# Mutating a minibinder against a bacterial glycosyl transferase family 28 domain

Target, a bacterial glycosyl transferase family 28 C-terminal domain-containing protein: MIFVTIGTMFPFDRLIQTMDAWAKDHPEQQVKCQIGTGSYIPEHMEYVRKYSQAEFSETVRTADLVVSHAGMGSVITAGRFGVPIVMIPRIKSKGEHTTDHQVATANWLRKKPGVFIADHHAELGGMVDYALINGEKGNELFTQYADSAFTDRLRDAILK

Starting binder, 84 residues: REEIYELYFPVAYEAYIVLGEFGIEDLEEEFDVDPNAGPEEIAKALRRLLKVAKKLAKKSKDGAPPLIALAELIEEAIKEILSQ

The binder's first helix lies across target Met72, Ile76, Trp108, Tyr145 and Phe150, with Gln53 and Arg80 near its far end. The following loop reaches target Thr8, Met9 and His101, and the third helix meets target Leu154.

All structures and binding outcomes here are computational estimates, and none has been measured. Each variant mutates the running best, initially the starting binder.

## 1. Y13S and E14D

In the first helix, binder Tyr13 rests against target Ile76, Phe142, Tyr145 and Ala146, while Glu14 touches target Phe150 and hydrogen-bonds to Thr151. Once Y13S and E14D are made, the binder is predicted to grip about as tightly as the running best, which stays.

Ser13 keeps only target Ile76. Asp14 meets target Thr151 and Leu154 and forms a salt bridge with Arg155. Either the ring contributes little or the new charge pair offsets its loss.

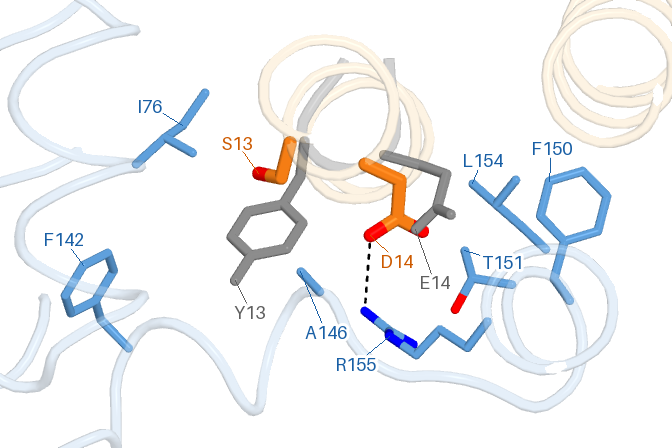
Y13S and E14D near target Ile76, Phe142, Phe150 and Arg155, with old side chains gray, new ones orange and target residues blue. The close-ups each come from a single predicted structure, whose polar contacts are dashed; the text counts only contacts that most of the models share.

## 2. Y13L and E14Q

The same positions, facing target Ile76 and Phe150, now receive Y13L and E14Q. Put simply, the pair is predicted to make the binder stick less tightly, and it is dropped.

No reliable bound structure emerges. Neutral glutamine cannot form the salt bridge that Asp14 did, but leucine could equally be responsible.

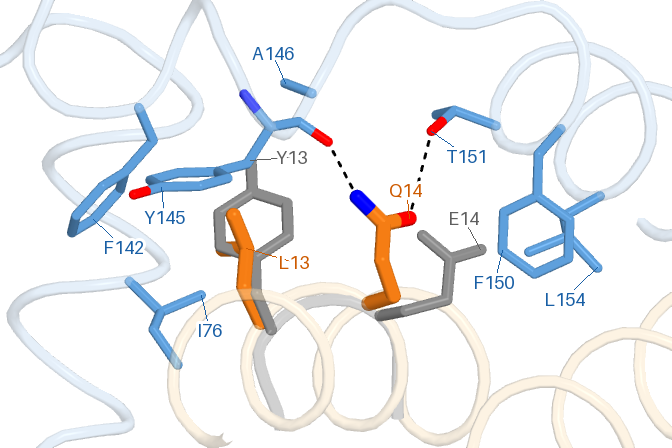
Y13L and E14Q near target Ile76, Tyr145, Phe150 and Thr151.

## 3. F9W, E25R and P66F

Binder Phe9 sits among target Met72, Ile76, Trp108, Phe142 and Tyr145. Loop residue Glu25 touches target Ser52 and hydrogen-bonds to the Gln53 backbone, while Pro66, in the third helix, has no lasting contact. F9W, E25R and P66F probably leave the binder binding far less tightly, by this prediction, and are discarded.

The binder cannot be placed with confidence. Tryptophan may crowd the pocket, though the charge reversal and lost proline are also suspects.

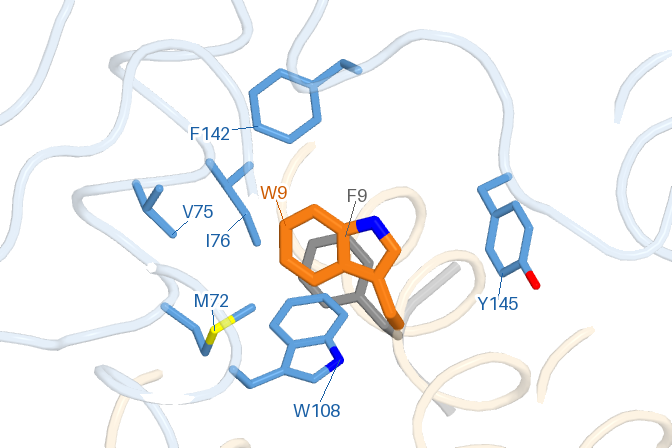
F9W among target Met72, Ile76, Trp108 and Tyr145.

## 4. Y13Q and E80L

Y13Q replaces the binder ring lying against target Ile76 and Tyr145, and E80L replaces a third-helix glutamate with no regular partner. Once both are made, the binder is expected to grip more tightly. This becomes the running best.

Gln13 retains target Ile76, and Leu80 reaches target Ile158. Binder Glu28 gains hydrogen bonds to target Thr8 and the backbone of Thr8 and Met9, while Glu14 and Asp26 lose theirs. The added hydrophobic contact and resettled loop may both help.

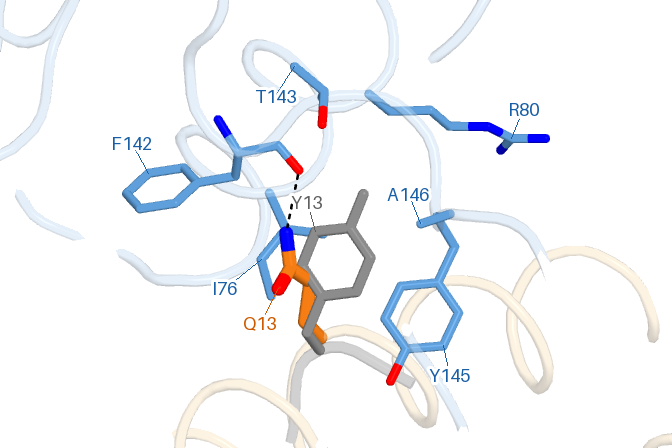
Y13Q near target Ile76, Phe142 and Tyr145.

## 5. E28S and P35V

In the binder loop, Glu28 hydrogen-bonds to target Thr8 and Met9, and Pro35 leans on target Ala104 and Thr105. Put simply, E28S with P35V makes the modelled binder stick far less tightly. Neither is kept.

The docking is too uncertain to read. Serine probably lacks glutamate's reach, and removing proline may loosen the loop.

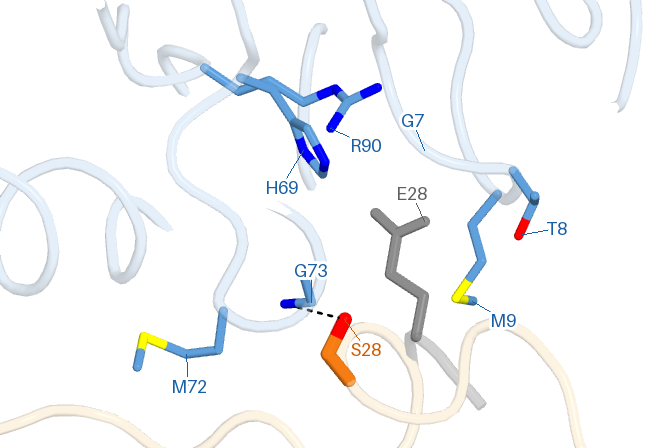
E28S near target Gly7, Thr8 and Met9.

## 6. E21G and L80A

Binder Glu21, late in the first helix, forms a salt bridge with target Arg80, and binder Leu80 touches target Ile158. E21G and L80A probably leave the binder binding far less tightly, according to the computation, so the running best stands.

No dependable complex is obtained. Glycine removes the charge and tends to destabilize helices, while alanine offers less hydrophobic surface. Either could matter.

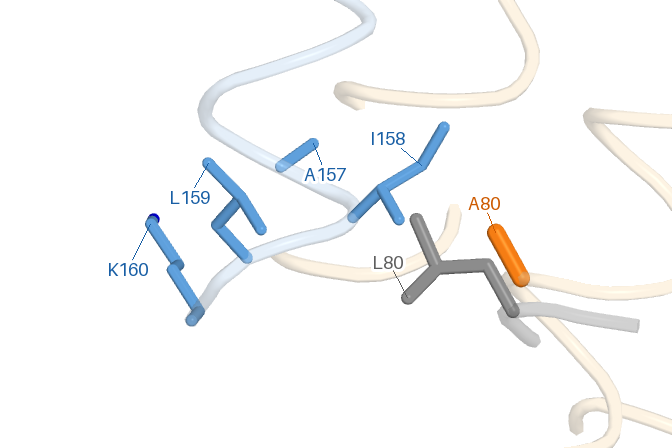
L80A near target Ala157 and Ile158.

## 7. Y5F, G20T and E21D

Along the first helix, binder Tyr5 contacts target Trp108, Gly20 grazes target Gln53, and Glu21 pairs with target Arg80. Once Y5F, G20T and E21D are made, the binder is predicted to grip far more tightly. All three enter the running best.

Phe5 touches target Met72 as well as Trp108, Thr20 settles against Gln53, and Asp21 preserves the salt bridge. Losing the hydroxyl at position 5 plausibly suits its nonpolar neighbors, and threonine may fill space that glycine left empty. Their separate contributions are unknown.

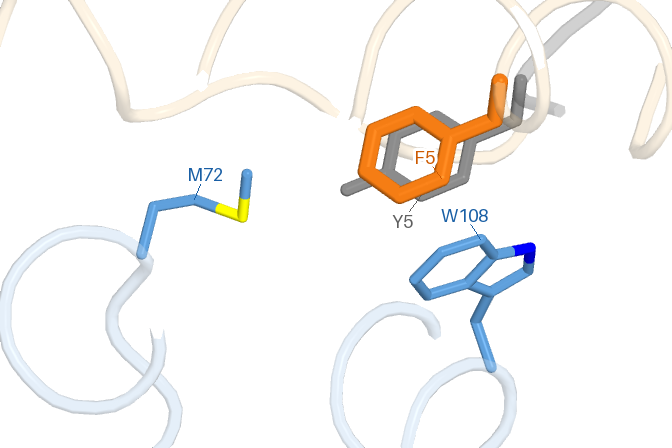
Y5F beside target Met72 and Trp108.

## 8. E28N, F31I and P35T

In the loop, binder Glu28 hydrogen-bonds to target Thr8 between Gly7 and Met9, Phe31 brushes target Met72, and Pro35 meets Ala104 and Thr105. Put simply, E28N, F31I and P35T are predicted to make the binder stick less tightly, and are set aside.

Asn28 bonds only to the target Gly7 backbone. Ile31 contacts target Met72, and Thr35 contacts Ala104 and Trp108. Binder Asp32 loses its hydrogen bonds to target His97 and His101. The lost polar contacts may outweigh the new packing.

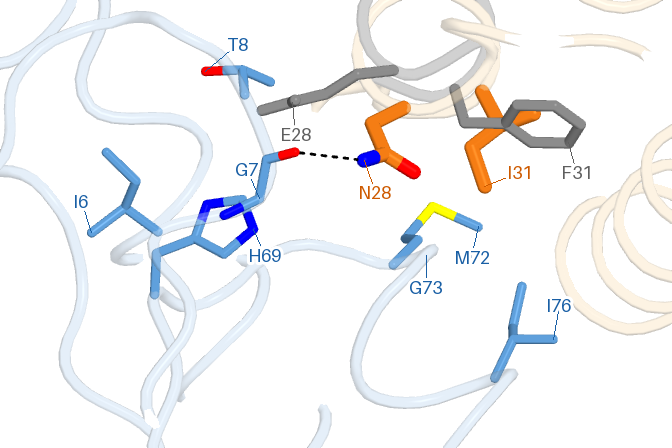
E28N and F31I near target Gly7, Thr8 and Met72.

## 9. E25R and D34R

Binder loop residue Glu25 hydrogen-bonds to the target Gln53 backbone, and Asp34 lies against target His101. E25R and D34R probably leave the modelled binder binding far less tightly. Both are dropped.

As in the earlier variant containing E25R, no convincing complex forms. Arginine may be repelled by nearby target Lys50, although E25R is not tested alone.

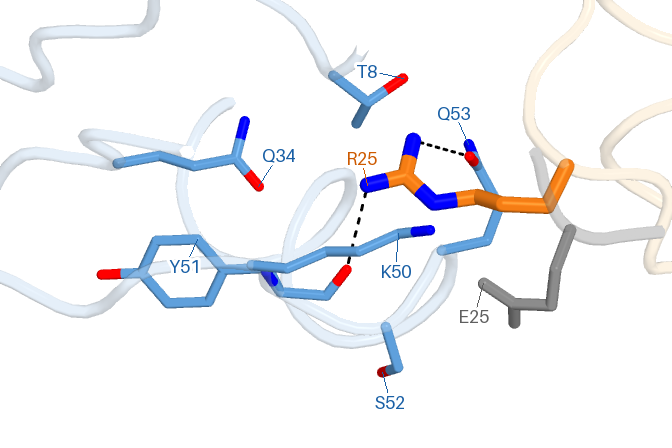
E25R near target Lys50, Ser52 and Gln53.

## 10. Q13Y and T20G

Binder Gln13 now only skims target Ile76, Phe142 and Thr143, while Thr20 contacts target Gln53. Once Q13Y and T20G restore the starting residues, the binder is expected to grip far more loosely. The running best is unchanged.

Tyr13 regains target Ile76, Phe142 and Tyr145, but Gly20 scarcely reaches Gln53. The binder shifts, and its Glu28 trades hydrogen bonds with target Thr8 for one with His69. The ring, the glycine or both may seat the loop less favorably.

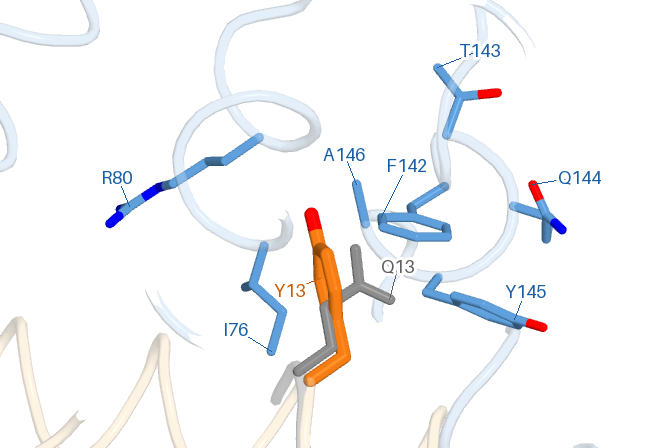
Q13Y near target Ile76, Phe142 and Tyr145.

## 11. A12G and E28K

Binder Ala12, in the first helix, lightly touches target Met72 and Ile76, and Glu28 engages target Gly7, Thr8 and Met9. Put simply, A12G with E28K makes the binder stick far less tightly in the prediction, and is not adopted.

Neither new residue holds a contact, and binder Asp32 again loses its bonds to target His97 and His101. Lysine cannot accept hydrogen bonds as glutamate does, and glycine may weaken the helix.

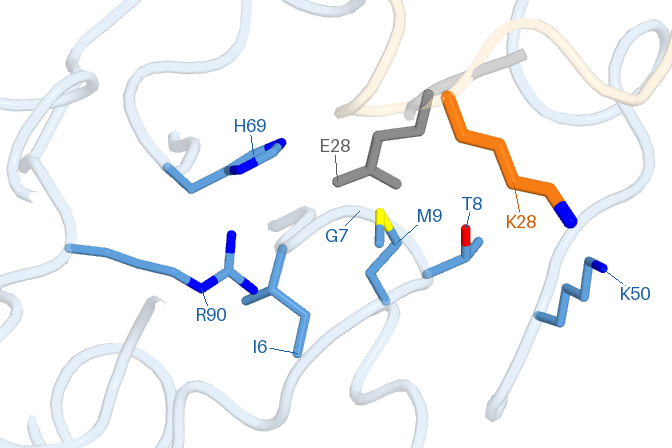
E28K near target Gly7, Thr8 and Met9.

## 12. E29K and F31L

In the loop, binder Glu29 rests on target Met9, and Phe31 makes glancing contact with target Met72. E29K and F31L probably leave the binder binding more tightly, as computed. This variant becomes the running best.

Lys29 only brushes target Met9, while Leu31 fits against Met72. Binder Asp26 exchanges a salt bridge with target Lys50 for a hydrogen bond to Thr8, and Asp32 loses its bond to target His97. Leucine may suit the methionine better than a rigid ring does, but the charge reversal could also contribute.

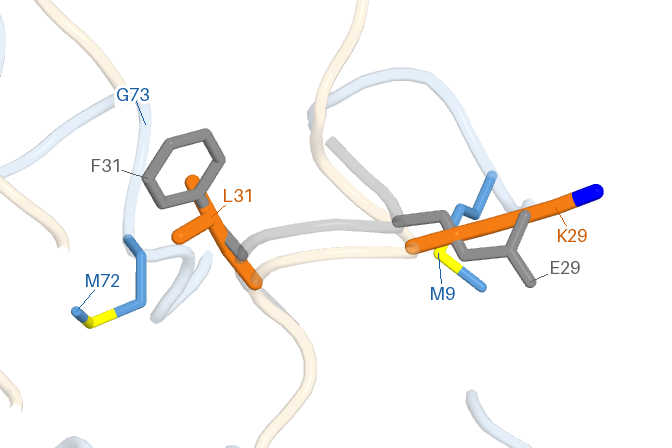
F31L and E29K near target Met72 and Met9.

## 13. E2R, F9Q and P35L

Binder Glu2 grazes target Trp108, Phe9 nestles among target Met72, Trp108 and Tyr145, and Pro35 touches Ala104 and Thr105. Once E2R, F9Q and P35L are made, the binder is predicted to grip far more loosely. None is carried forward.

Arg2 finds no partner, Gln9 keeps only target Tyr145, and Leu35 moves to target Trp108. A polar amide in the hydrophobic pocket is a likely cost, alongside the lost proline contacts.

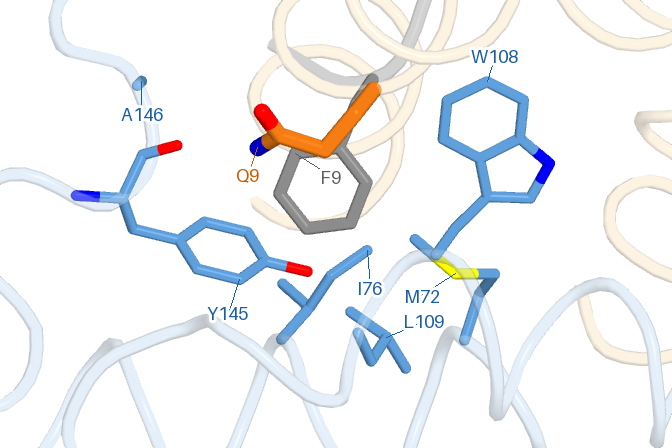
F9Q among target Met72, Trp108 and Tyr145.

## 14. L31W, E76M and L80F

Binder Leu31 contacts target Met72, whereas third-helix Glu76 and Leu80 have no persistent partners in the running best. Put simply, L31W, E76M and L80F are expected to make the binder stick far less tightly, and are discarded.

Trp31 spreads over target Met72, Gly73 and Ile76. Met76 reaches target Leu154 and Ile158, and Phe80 reaches Ala157 and Ile158. Binder Glu28 loses target Gly7, and binder Leu73 loses target Leu154. Bulk may disturb the fit, but the contacts do not readily explain so large a drop.

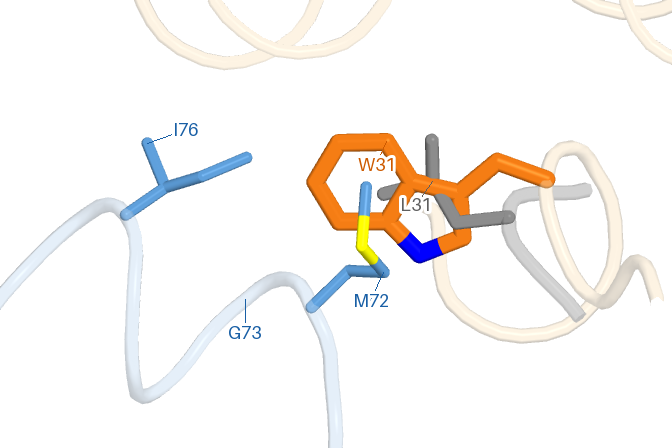
L31W near target Met72, Gly73 and Ile76.

## 15. P10Q, A69K and L73S

Binder Pro10, in the first helix, sits against target Phe150. In the third helix, Ala69 has no regular contact and Leu73 touches target Leu154. P10Q, A69K and L73S probably leave the modelled binder binding far less tightly, so the running best stays.

Gln10 still meets target Phe150, Lys69 gains nothing, and Ser73 just skims target Thr151. Binder Phe5 loses target Met72 and Phe9 loses target Tyr145, suggesting that the first helix sits less snugly.

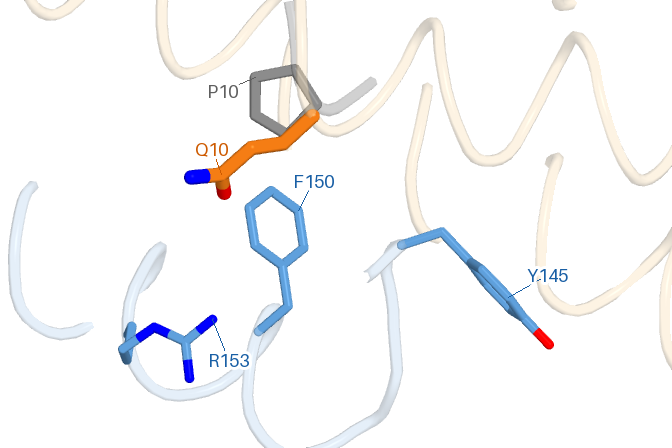
P10Q near target Tyr145, Phe150 and Arg153.

## 16. P10Q, K54R and S83A

Binder Pro10 contacts target Phe150, while Lys54 in the second helix and Ser83 in the third lack stable contacts. Once P10Q, K54R and S83A are made, the binder is predicted to grip more loosely. These are dropped.

Gln10 hydrogen-bonds to the target Tyr145 backbone, and binder Val11 loses target Phe150. Arg54 and Ala83 remain out of contact, making P10Q the likeliest cause. Compact, nonpolar proline may suit this aromatic surface better.

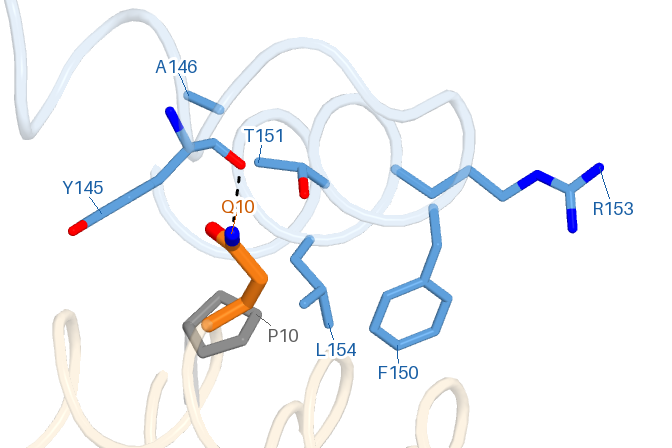
P10Q near target Tyr145, Ala146 and Phe150.

## 17. F22N and L73S

Binder Phe22, ending the first helix, has no consistent contact, and Leu73 lies against target Leu154. Put simply, F22N with L73S is predicted to make the binder stick about as before. The running best is retained.

Neither new residue engages the target, and binder Phe9 loses target Tyr145. Leu73 therefore seems dispensable, which points toward P10Q or A69K as the larger cost in variant 15.

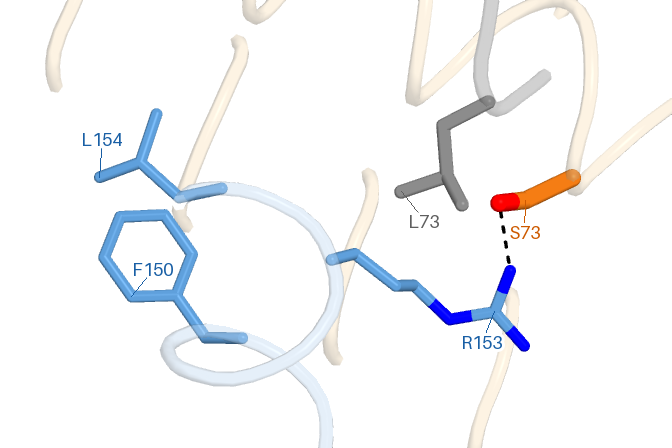
L73S near target Phe150, Arg153 and Leu154.

## What the predictions favor

The overall best is variant 12, carrying Y5F, Y13Q, G20T, E21D, E29K, F31L and E80L. Its interface is confidently modelled, and it is predicted to bind far more tightly than the starting binder.

Final binder: REEIFELYFPVAQEAYIVLTDFGIEDLEKELDVDPNAGPEEIAKALRRLLKVAKKLAKKSKDGAPPLIALAELIEEAIKLILSQ

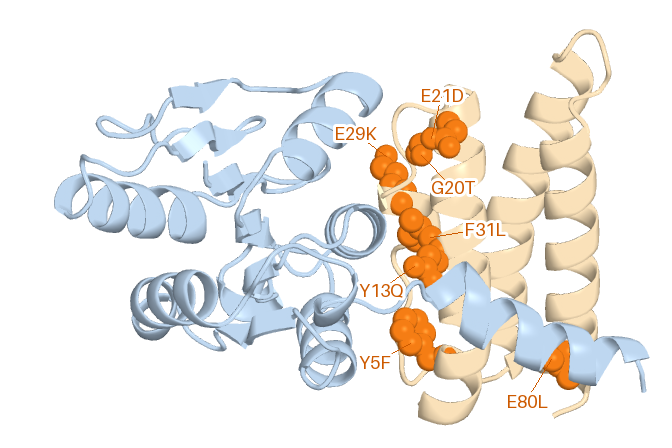
The final complex, with the target pale blue, the binder pale orange and side chains that differ from the start as orange spheres.

Because mutations come in groups, preferences at single positions are inferences. The predictions favor a hydrophobic center: binder Phe5 and Phe9 against target Met72 and Trp108, Leu31 against Met72, and Pro10 against Phe150. Glutamine suffices at binder position 13, beside target Ile76. Binder Tyr16 and Ile17 also cover that residue but are never varied. Further along, the favored binder residues are threonine at 20 against target Gln53 and an acid at 21 opposite target Arg80.

In the loop, the predictions favor binder Glu28 hydrogen-bonding to target Thr8, Glu25 at the target Gln53 backbone, Asp32 and Asp34 at target His101, and Pro35 against target Ala104 and Thr105. The third helix's contact with target Leu154 appears less important.

Changes to avoid, judging by the variants that contain them, are shortening Glu28 or reversing its charge, arginine at binder position 25, glutamine at 9 or 10, tryptophan at 9 or 31, replacing Pro35, and adding glycine to the first helix.